Side-chain changes in an antibody Fv directed at UPF0102 protein DC094_02345

The target was UPF0102 protein DC094_02345 from Pelagibaculum spongiae.

Target sequence: MEHFSSLRLWQKKERQAERFLIEQGLKLLGRNFHCKHGEIDLIMKDRQTLVFVEVRYRNNSRHGSPAASVSPSKQNKIRKSAQIYLQRYVHRNSMEPRCRFDVISLQPGKTNWLPGAF

Starting Fv, numbered sequentially along each chain: VH: QVHLVQSGSELKKPGASVKVSCKASGYNVSQLVIKWVRQAPGQGLEWMGWIDMEDSETAYAQGFTGRFVFSLDTSVDTAFLEISSLKTEDTGIYYCATPKVTLDPRQQRATITKDVWGRGTLVTVSS VL: QSVLTQPPSASGTPGQSVNISCSGSSSNIGISNVYWYQQLPGTAPKLLIYRNKDRASGVPDRFSGSKSDTSASLAISGLRSEDEADYYCATWDVSIEEELFGGGTKLTVL

The two are predicted to dock like this:
């Protein structure tokens, strides 16, 4: 019998988002990037664009705009975390890439992908 | 804000070793890439390579693949340059530096907008 | 072939303009961003220009950069005595995977 913690359930949902994006043609660069400003759930590459992904899980969908629920404060933490990731990326690859912030909203039986959500 | 503080001047004899330190302070310094740059007396700047403070991966310029070793002590956020079997030609100022990347919100593009440099460490090798 | 070429010296009188050239190749300036550094005597280099033409924070607008094909140029207008320094171009070379600096240009303001 398998026992799941909240962390293990979140990891499964995050992997669901990851697989979905890979099926859309994106390439995985990293998972769960952490720094003092916050963390980034997934880092993907869409051709030459770096894509920083916030994965959200929602148990209900009674509100009209799930992607709009990423607060300005959370958006700022994600942007600052992306800048830290980019220190290493730009230096090691000698590129100044375009960047995009996506949201994946997961619901039972549904995956909503919002490219460039913020 | 990131700051790089380098160790003081060194006076050495040929054949000795020296270890120059570069202490990083500020936010998320364990995730920086530190580059090393040499400047011999009256000469220009020479890129020596880099070390990644997170995973210790290194790269060395072709001319610096022998007696020059980059290392880390992550417990104190410090990068090191060690030079063994010192020669008089190793005399110069050794700088550590790290680029500052910002995300341009209008273009959604990463851009290096400034560097952070240490003050340099003078290493003098004379008999 | 892996060296960025700058004139070893340049000079001008206060109020005049000067250009400092930087020549490279298709594996460096031709494909990578060019950066310009100012080094005052006894100090560490300071970034002046990034991404070929953009001024770093606090850099006066009399400094400007440009890039065409495999060459870059730093222009300094309205020369002042405090502009007397060494100037270096820098870029990444993708073929040898190294950062290259130019040989440096000593600017004298007469």
């Amino acid at each position: 019998m398998e026992h799941f913690s909240s962390l293990r359930l979140w990891q499964k949902k995050e992997r669901q988002a990851e697989r979905f994006l890979i099926e859309q043609g994106l390439k995985l660069l990293g998972r769960n990037f952490h720094c003092k400003h916050g963390e980034i759930d997934l880092i993907m590459k869409d051709r030459q664009t770096l894509v920083f992904v916030e994965v959200r899980y929602r148990n209900n969908s009674r509100h009209g705009s799930p992607a709009a629920s990423v607060s300005p404060s959370k958006q700022n933490k994600i942007r600052k975390s992306a800048q830290i990731y980019l220190q290493r990326y730009v230096h090691r690859n000698s590129m100044e890439p375009r960047c995009r912030f996506d949201v994946i909203s997961l619901q039972p039986g549904k995956t909503n992908w919002l490219p460039g959500a913020f | 804000q990131v700051h790089l503080v380098q160790s003081g001047s060194e006076l050495k004899k040929p054949g000795a070793s020296v270890k120059v330190s570069c202490k990083a302070s500020g936010y998320n310094v364990s995730q920086l890439v530190i580059k090393w740059v040499r400047q011999a007396p009256g000469q220009g700047l020479e890129w020596m390579g880099w070390i990644d403070m997170e995973d210790s991966e290194t790269a060395y310029a072709q001319g610096f693949t022998g007696r020059f070793v980059f290392s880390l002590d992550t417990s104190v956020d410090t990068a090191f340059l060690e030079i063994s079997s010192l020669k008089t030609e190793d005399t110069g100022i050794y700088y550590c530096a790290t680029p500052k990347v910002t995300l341009d919100p209008r273009q959604q593009r990463a851009t290096i907008t400034k560097d952070v440099w240490g003050r340099g460490t003078l290493v003098t090798v004379s008999s | 072939q892996s060296v960025l070429t700058q004139p070893p010296s340049a000079s001008g009188t206060p109020g005049q303009s000067v250009n400092i050239s930087c020549s490279g190749s298709s594996s460096n300036i031709g494909i990578s961003n060019v950066y310009w550094y100012q080094q005052l005597p006894g100090t560490a280099p300071k970034l002046l220009i990034y991404r070929n033409k953009d001024r770093a924070s606090g850099v006066p607008d009399r400094f400007s950069g440009s890039k065409s094909d495999t060459s870059a140029s730093l222009a300094i207008s309205g020369l002042r005595s405090e502009d007397e320094a060494d100037y270096y171009c820098a870029t990444w070379d993708v073929s040898i995977e190294e950062e290259l600096f130019g040989g440096g240009t000593k600017l004298t303001v007469l």

Every structure and every effect on binding described here was computed from a prediction of the complex, and none was measured.

Step 1. Heavy-chain W50Q, in CDR-H2, gave a lower predicted affinity than the starting design, which remained the running best. The tryptophan had rested against target His91 and Arg92, whereas the glutamine variant could not be placed reliably on the target. An indole offers a broad face to histidine and arginine side chains, and a small, flexible amide was probably a poor substitute.

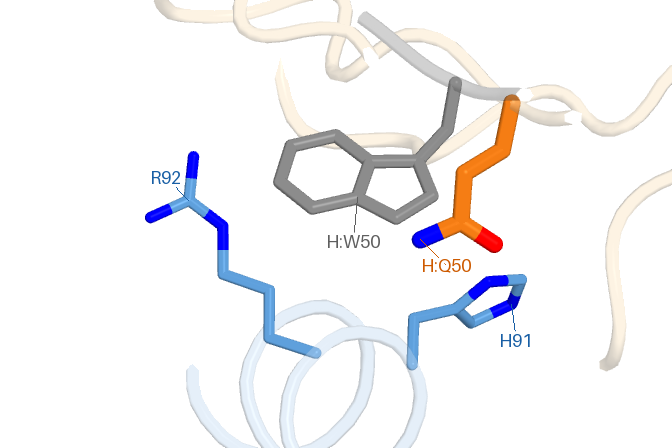
Heavy-chain W50Q is shown beside target His91 and Arg92, with the old side chain in gray, the new one in orange and the target's residues in blue. These views use one predicted model apiece and draw its polar contacts as dashes; the text counts only contacts that most of the models share.

Step 2. With heavy-chain D55N/I112A, the modelled interaction became weaker, and the pair was dropped. In CDR-H2, Asp55 had formed salt bridges with target Arg88 and Arg92. In CDR-H3, Ile112 had lain against target Val90 and made a backbone hydrogen bond to target Glu96. The variant's position was uncertain, so the lost charge, the lost hydrophobic bulk or both could have been responsible.

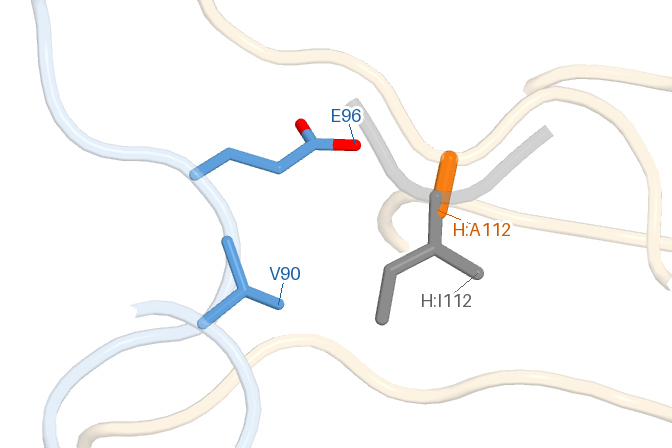
Heavy-chain I112A is shown with target Val90 and Glu96.

Step 3. Heavy-chain N28D, in CDR-H1, raised the predicted affinity and became the running best. The asparagine had touched target Cys35, Lys36 and Ile84 and hydrogen-bonded to the Lys36 backbone. The aspartate instead sat against target Lys36 and His37, forming a salt bridge with the first and a hydrogen bond with the second. Adding a complementary charge with little change in size seemed to outweigh the contacts given up, which included that of heavy-chain Ile112 with target Val90.

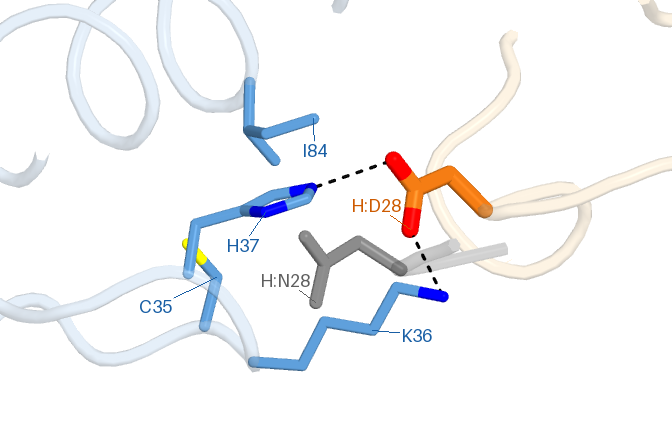
Heavy-chain N28D is shown among target Cys35, Lys36, His37 and Ile84.

Step 4. Heavy-chain R109Y, in CDR-H3, weakened the modelled interaction and was not kept. Both side chains lay along target Arg98, but only the arginine hydrogen-bonded to the backbone of target Glu96. That bond was apparently worth more than any relief from having two positive charges close together. A new contact between heavy-chain Leu103 and target Arg79 did not make up the difference.

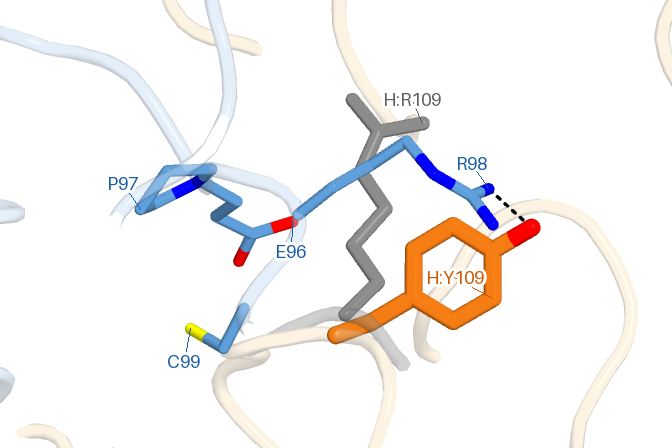
Heavy-chain R109Y is shown alongside the target segment from Glu96 to Cys99.

Step 5. Heavy-chain E54A/T102V left the predicted affinity essentially unchanged, and the running best stood. In CDR-H2, Glu54 had formed a salt bridge with target Arg88, which the alanine hardly reached. In CDR-H3, threonine and valine alike only grazed target Gln83. Unless the two changes offset each other, this salt bridge was dispensable, perhaps because other acidic residues of CDR-H2 lay near the same arginine.

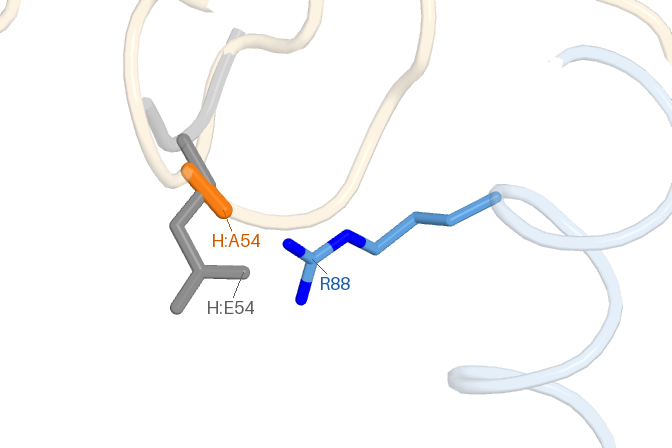
Heavy-chain E54A is shown next to target Arg88.

Step 6. Heavy-chain Q108R/light-chain Y35A made the modelled interaction much weaker, and neither change was retained. Gln108 of CDR-H3 had shared a main-chain hydrogen bond with target Cys99, and Tyr35 of CDR-L1 had hydrogen-bonded to target Glu96. No dependable arrangement emerged for the variant. Alanine could not replace the tyrosine's hydroxyl, and the arginine brought positive charge toward a basic stretch of the target, but these possible costs could not be separated.

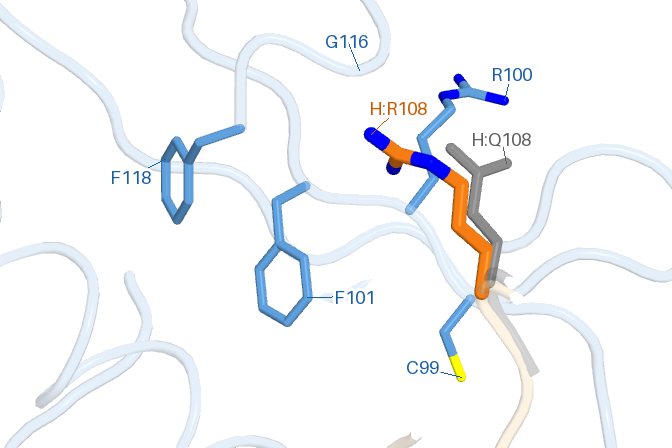
Heavy-chain Q108R is shown with target Cys99, Arg100, Phe101, Gly116 and Phe118.

Step 7. With heavy-chain K100I/D115S, both in CDR-H3, predicted affinity was higher, and the pair joined the running best. Heavy-chain position 100 only brushed target Gln87 before and after, and position 115 had no lasting contact in either form, so their own contacts did not explain the gain. Heavy-chain Ile112 did return to target Val90, which suggested an indirect effect on the shape of the loop.

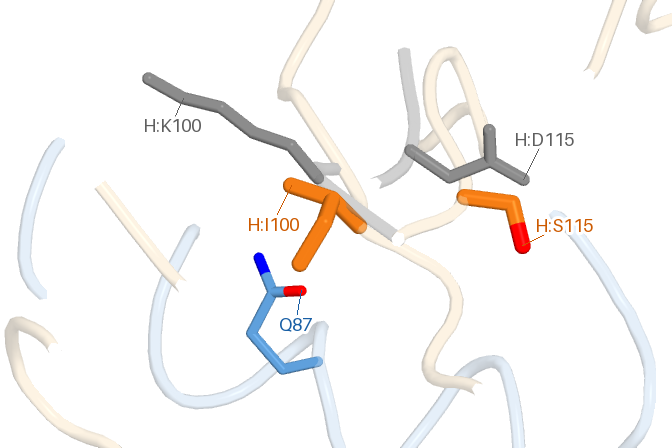
Heavy-chain K100I/D115S is shown with target Gln87.

Step 8. Heavy-chain W50D lowered the predicted affinity sharply and was discarded. Where the tryptophan had met target His91 and Arg92, the aspartate made no consistent contact. Heavy-chain Val33 and Asp52 also lost their packing against target Arg88, and heavy-chain Asp28 exchanged its hydrogen bond to target His37 for packing against Lys36. Together with step 1, this suggested that the position needed a large, probably aromatic surface, which a short acid could not supply even beside a basic patch.

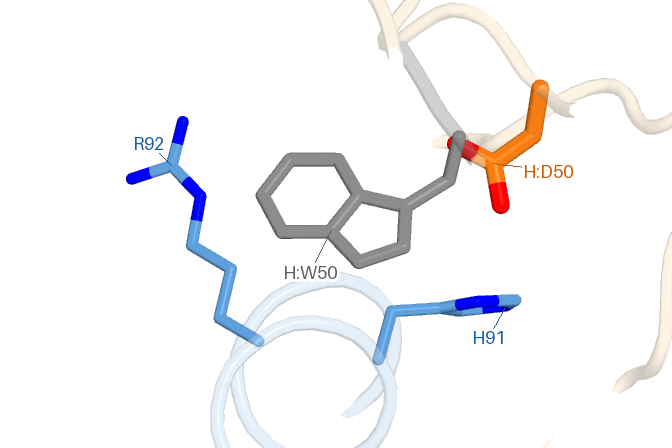
Heavy-chain W50D is shown with target His91 and Arg92.

Step 9. Heavy-chain I112R/light-chain R51P produced a weaker modelled interaction, leaving the running best as it was. Heavy-chain Arg112 preserved the backbone hydrogen bond to target Glu96 but lost the isoleucine's packing against Val90 and Glu96. In CDR-L2, the proline settled against target Glu96, which light-chain Arg51 had only skimmed, and heavy-chain Gln107 gained a backbone hydrogen bond to target Arg98. Losing nonpolar contact with the valine was a plausible cost, as was removing a light-chain positive charge near the glutamate.

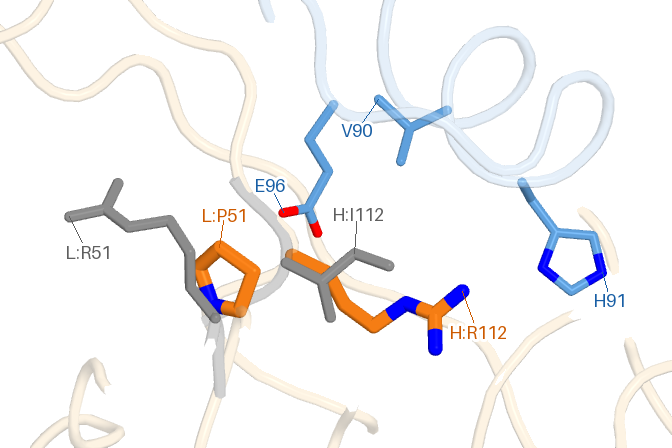
Heavy-chain I112R/light-chain R51P is shown with target Val90, His91 and Glu96.

Step 10. After heavy-chain V101L/light-chain Y35I, predicted affinity was far lower, and both changes were set aside. Val101 of CDR-H3 had nestled among Leu86, Gln87 and Val90 on the target helix, with a backbone hydrogen bond to Gln87. The variant had no well-defined binding geometry. Leucine may have been too long for that site, and isoleucine could not reproduce the hydrogen bond from light-chain Tyr35 to target Glu96.

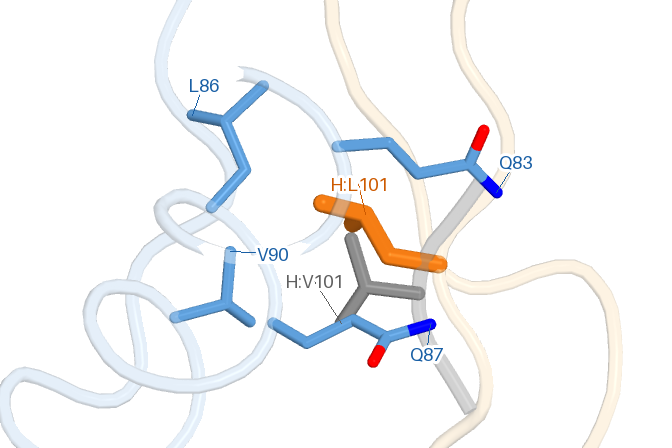
Heavy-chain V101L is shown among target Gln83, Leu86, Gln87 and Val90.

Step 11. Heavy-chain D52Y/E54T, in CDR-H2, strengthened the modelled interaction and was carried forward. Asp52 had formed salt bridges with target Arg88 and Arg92. The tyrosine lay against both arginines and target His91, hydrogen-bonding to His91 and to the Arg92 backbone. The threonine kept the glutamate's packing against target Arg88 and added a hydrogen bond to it. Elsewhere, heavy-chain Asp28 shifted its hydrogen bond from target His37 to the Lys36 backbone, and heavy-chain Gln31 gained contact with target Phe33, while heavy-chain Val33 and Trp50 lost touch with target Arg88 and Arg92, respectively. With heavy-chain Asp55 and Glu57 still supplying negative charge, the loop could probably afford to trade two acids for a closer fit, although neither change was tested alone.

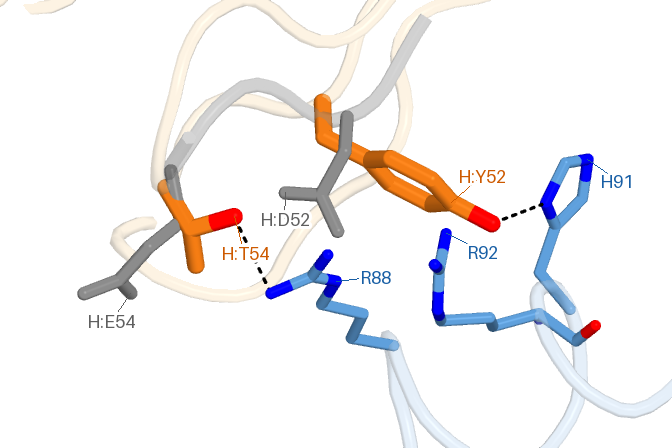
Heavy-chain D52Y/E54T is shown facing target Arg88, His91 and Arg92.

Step 12. With heavy-chain Q31I/V33I, in CDR-H1, the modelled interaction grew much weaker, and the pair was rejected. Gln31 had touched target Phe33 and Ile84 and shared a main-chain hydrogen bond with target Arg88. Its replacement kept only Ile84 of these and picked up target Gln87. Heavy-chain Ile33 still met target His91, but heavy-chain Tyr52 lost both its packing and its hydrogen bond there, possibly because the larger neighbor crowded it. Heavy-chain Leu32 also left target Gln87, and a new backbone hydrogen bond from heavy-chain Val101 to target Gln83 did not compensate.

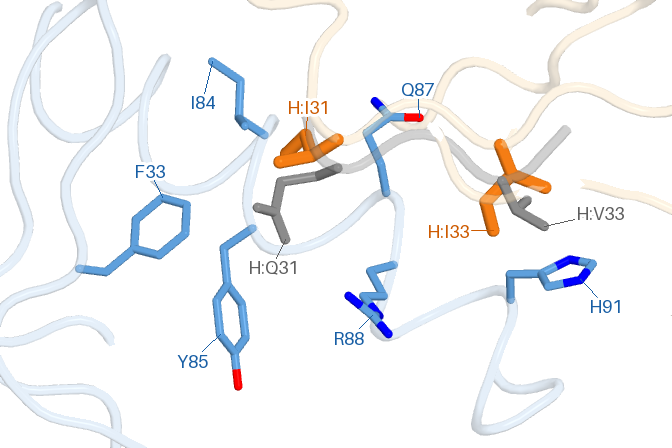
Heavy-chain Q31I/V33I is shown with target Phe33, Ile84, Tyr85, Gln87, Arg88 and His91.

Step 13. Heavy-chain D28M/A110D gave a far lower predicted affinity and was not adopted. Asp28 had contacted target Lys36 and Ile84 and hydrogen-bonded to the Lys36 backbone. Ala110 of CDR-H3 had fitted against target Leu86 and Pro97, with a main-chain hydrogen bond to the proline. The variant could not be positioned with any certainty. Methionine would have given up a polar contact, and aspartate would have pushed a charge into a nonpolar niche, so either could have contributed.

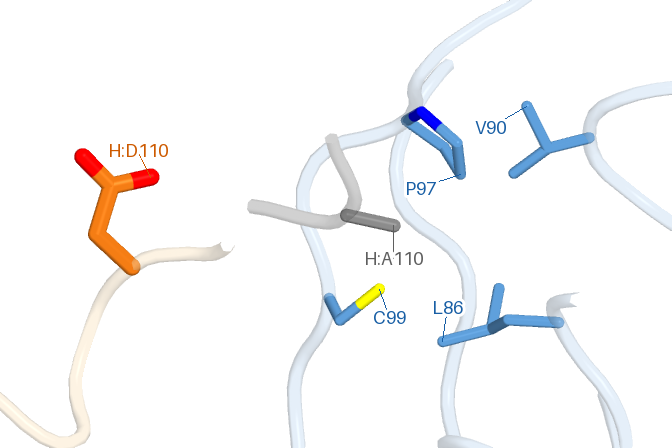
Heavy-chain A110D is shown with target Leu86, Val90, Pro97 and Cys99, with the variant laid onto the earlier design's pose.

Step 14. Heavy-chain L103T/light-chain Y35I greatly weakened the modelled interaction, and the running best was retained. Leu103 of CDR-H3 had pressed against target Leu86, Cys99 and Phe101 and made a backbone hydrogen bond to target Gln83. No trustworthy complex was obtained for the variant. A short, polar threonine probably suited that hydrophobic patch poorly. However, every pair that removed light-chain Tyr35 fared similarly, so the loss of its hydrogen bond to target Glu96 may have mattered as much.

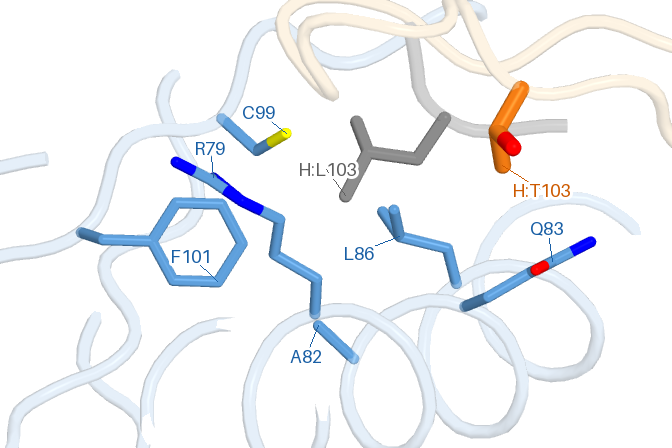
Heavy-chain L103T is shown among target Arg79, Ala82, Gln83, Leu86, Cys99 and Phe101.

The best design overall was the one reached in step 11, which carried heavy-chain N28D/D52Y/E54T/K100I/D115S and an unchanged light chain. Its predicted affinity was far higher than that of the starting Fv, and its interface was modelled with confidence.

Final Fv: VH: QVHLVQSGSELKKPGASVKVSCKASGYDVSQLVIKWVRQAPGQGLEWMGWIYMTDSETAYAQGFTGRFVFSLDTSVDTAFLEISSLKTEDTGIYYCATPIVTLDPRQQRATITKSVWGRGTLVTVSS VL: QSVLTQPPSASGTPGQSVNISCSGSSSNIGISNVYWYQQLPGTAPKLLIYRNKDRASGVPDRFSGSKSDTSASLAISGLRSEDEADYYCATWDVSIEEELFGGGTKLTVL

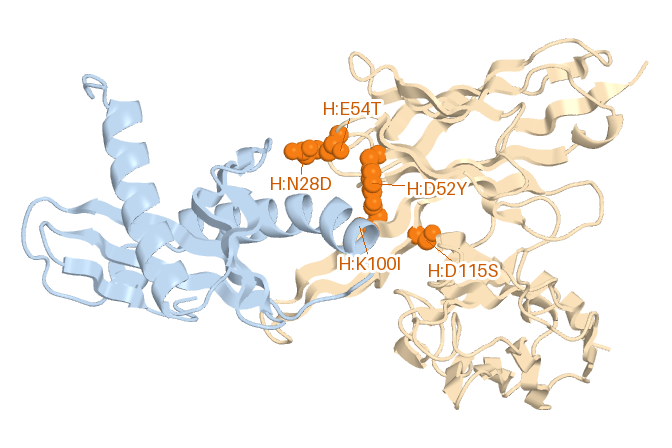
The whole final complex is shown with the target in pale blue, the binder in pale orange and the side chains that differ from the start as orange spheres.

Against the target's Arg88, His91 and Arg92, the predictions favored aromatic surface supported by some negative charge. Heavy-chain Trp50 and Tyr52 supplied the rings, Thr54 a hydrogen bond, and Asp55 and Glu57 the salt bridges. Near target Lys36, aspartate was preferred to asparagine at heavy-chain position 28, although its salt bridge did not persist in the final model.

Along the target's hydrophobic surface of Leu86, Val90, Pro97, Cys99 and Phe101, the favored designs kept the aliphatic heavy-chain residues Val101, Leu103, Ala110 and Ile112, each also held by a backbone hydrogen bond. Heavy-chain Ile100 and Ser115 helped as a pair while making little direct contact. Target Glu96 was met by hydrogen bonds from heavy-chain Arg109 and light-chain Asn33 and Tyr35, and by a salt bridge from light-chain Arg51.

The predictions argued most directly against smaller polar residues at heavy-chain position 50 and tyrosine at heavy-chain position 109. On the less certain evidence of paired changes, they also disfavored removing light-chain Tyr35, replacing heavy-chain Gln31 and Val33 with isoleucine, and altering the size or polarity of the aliphatic CDR-H3 contacts.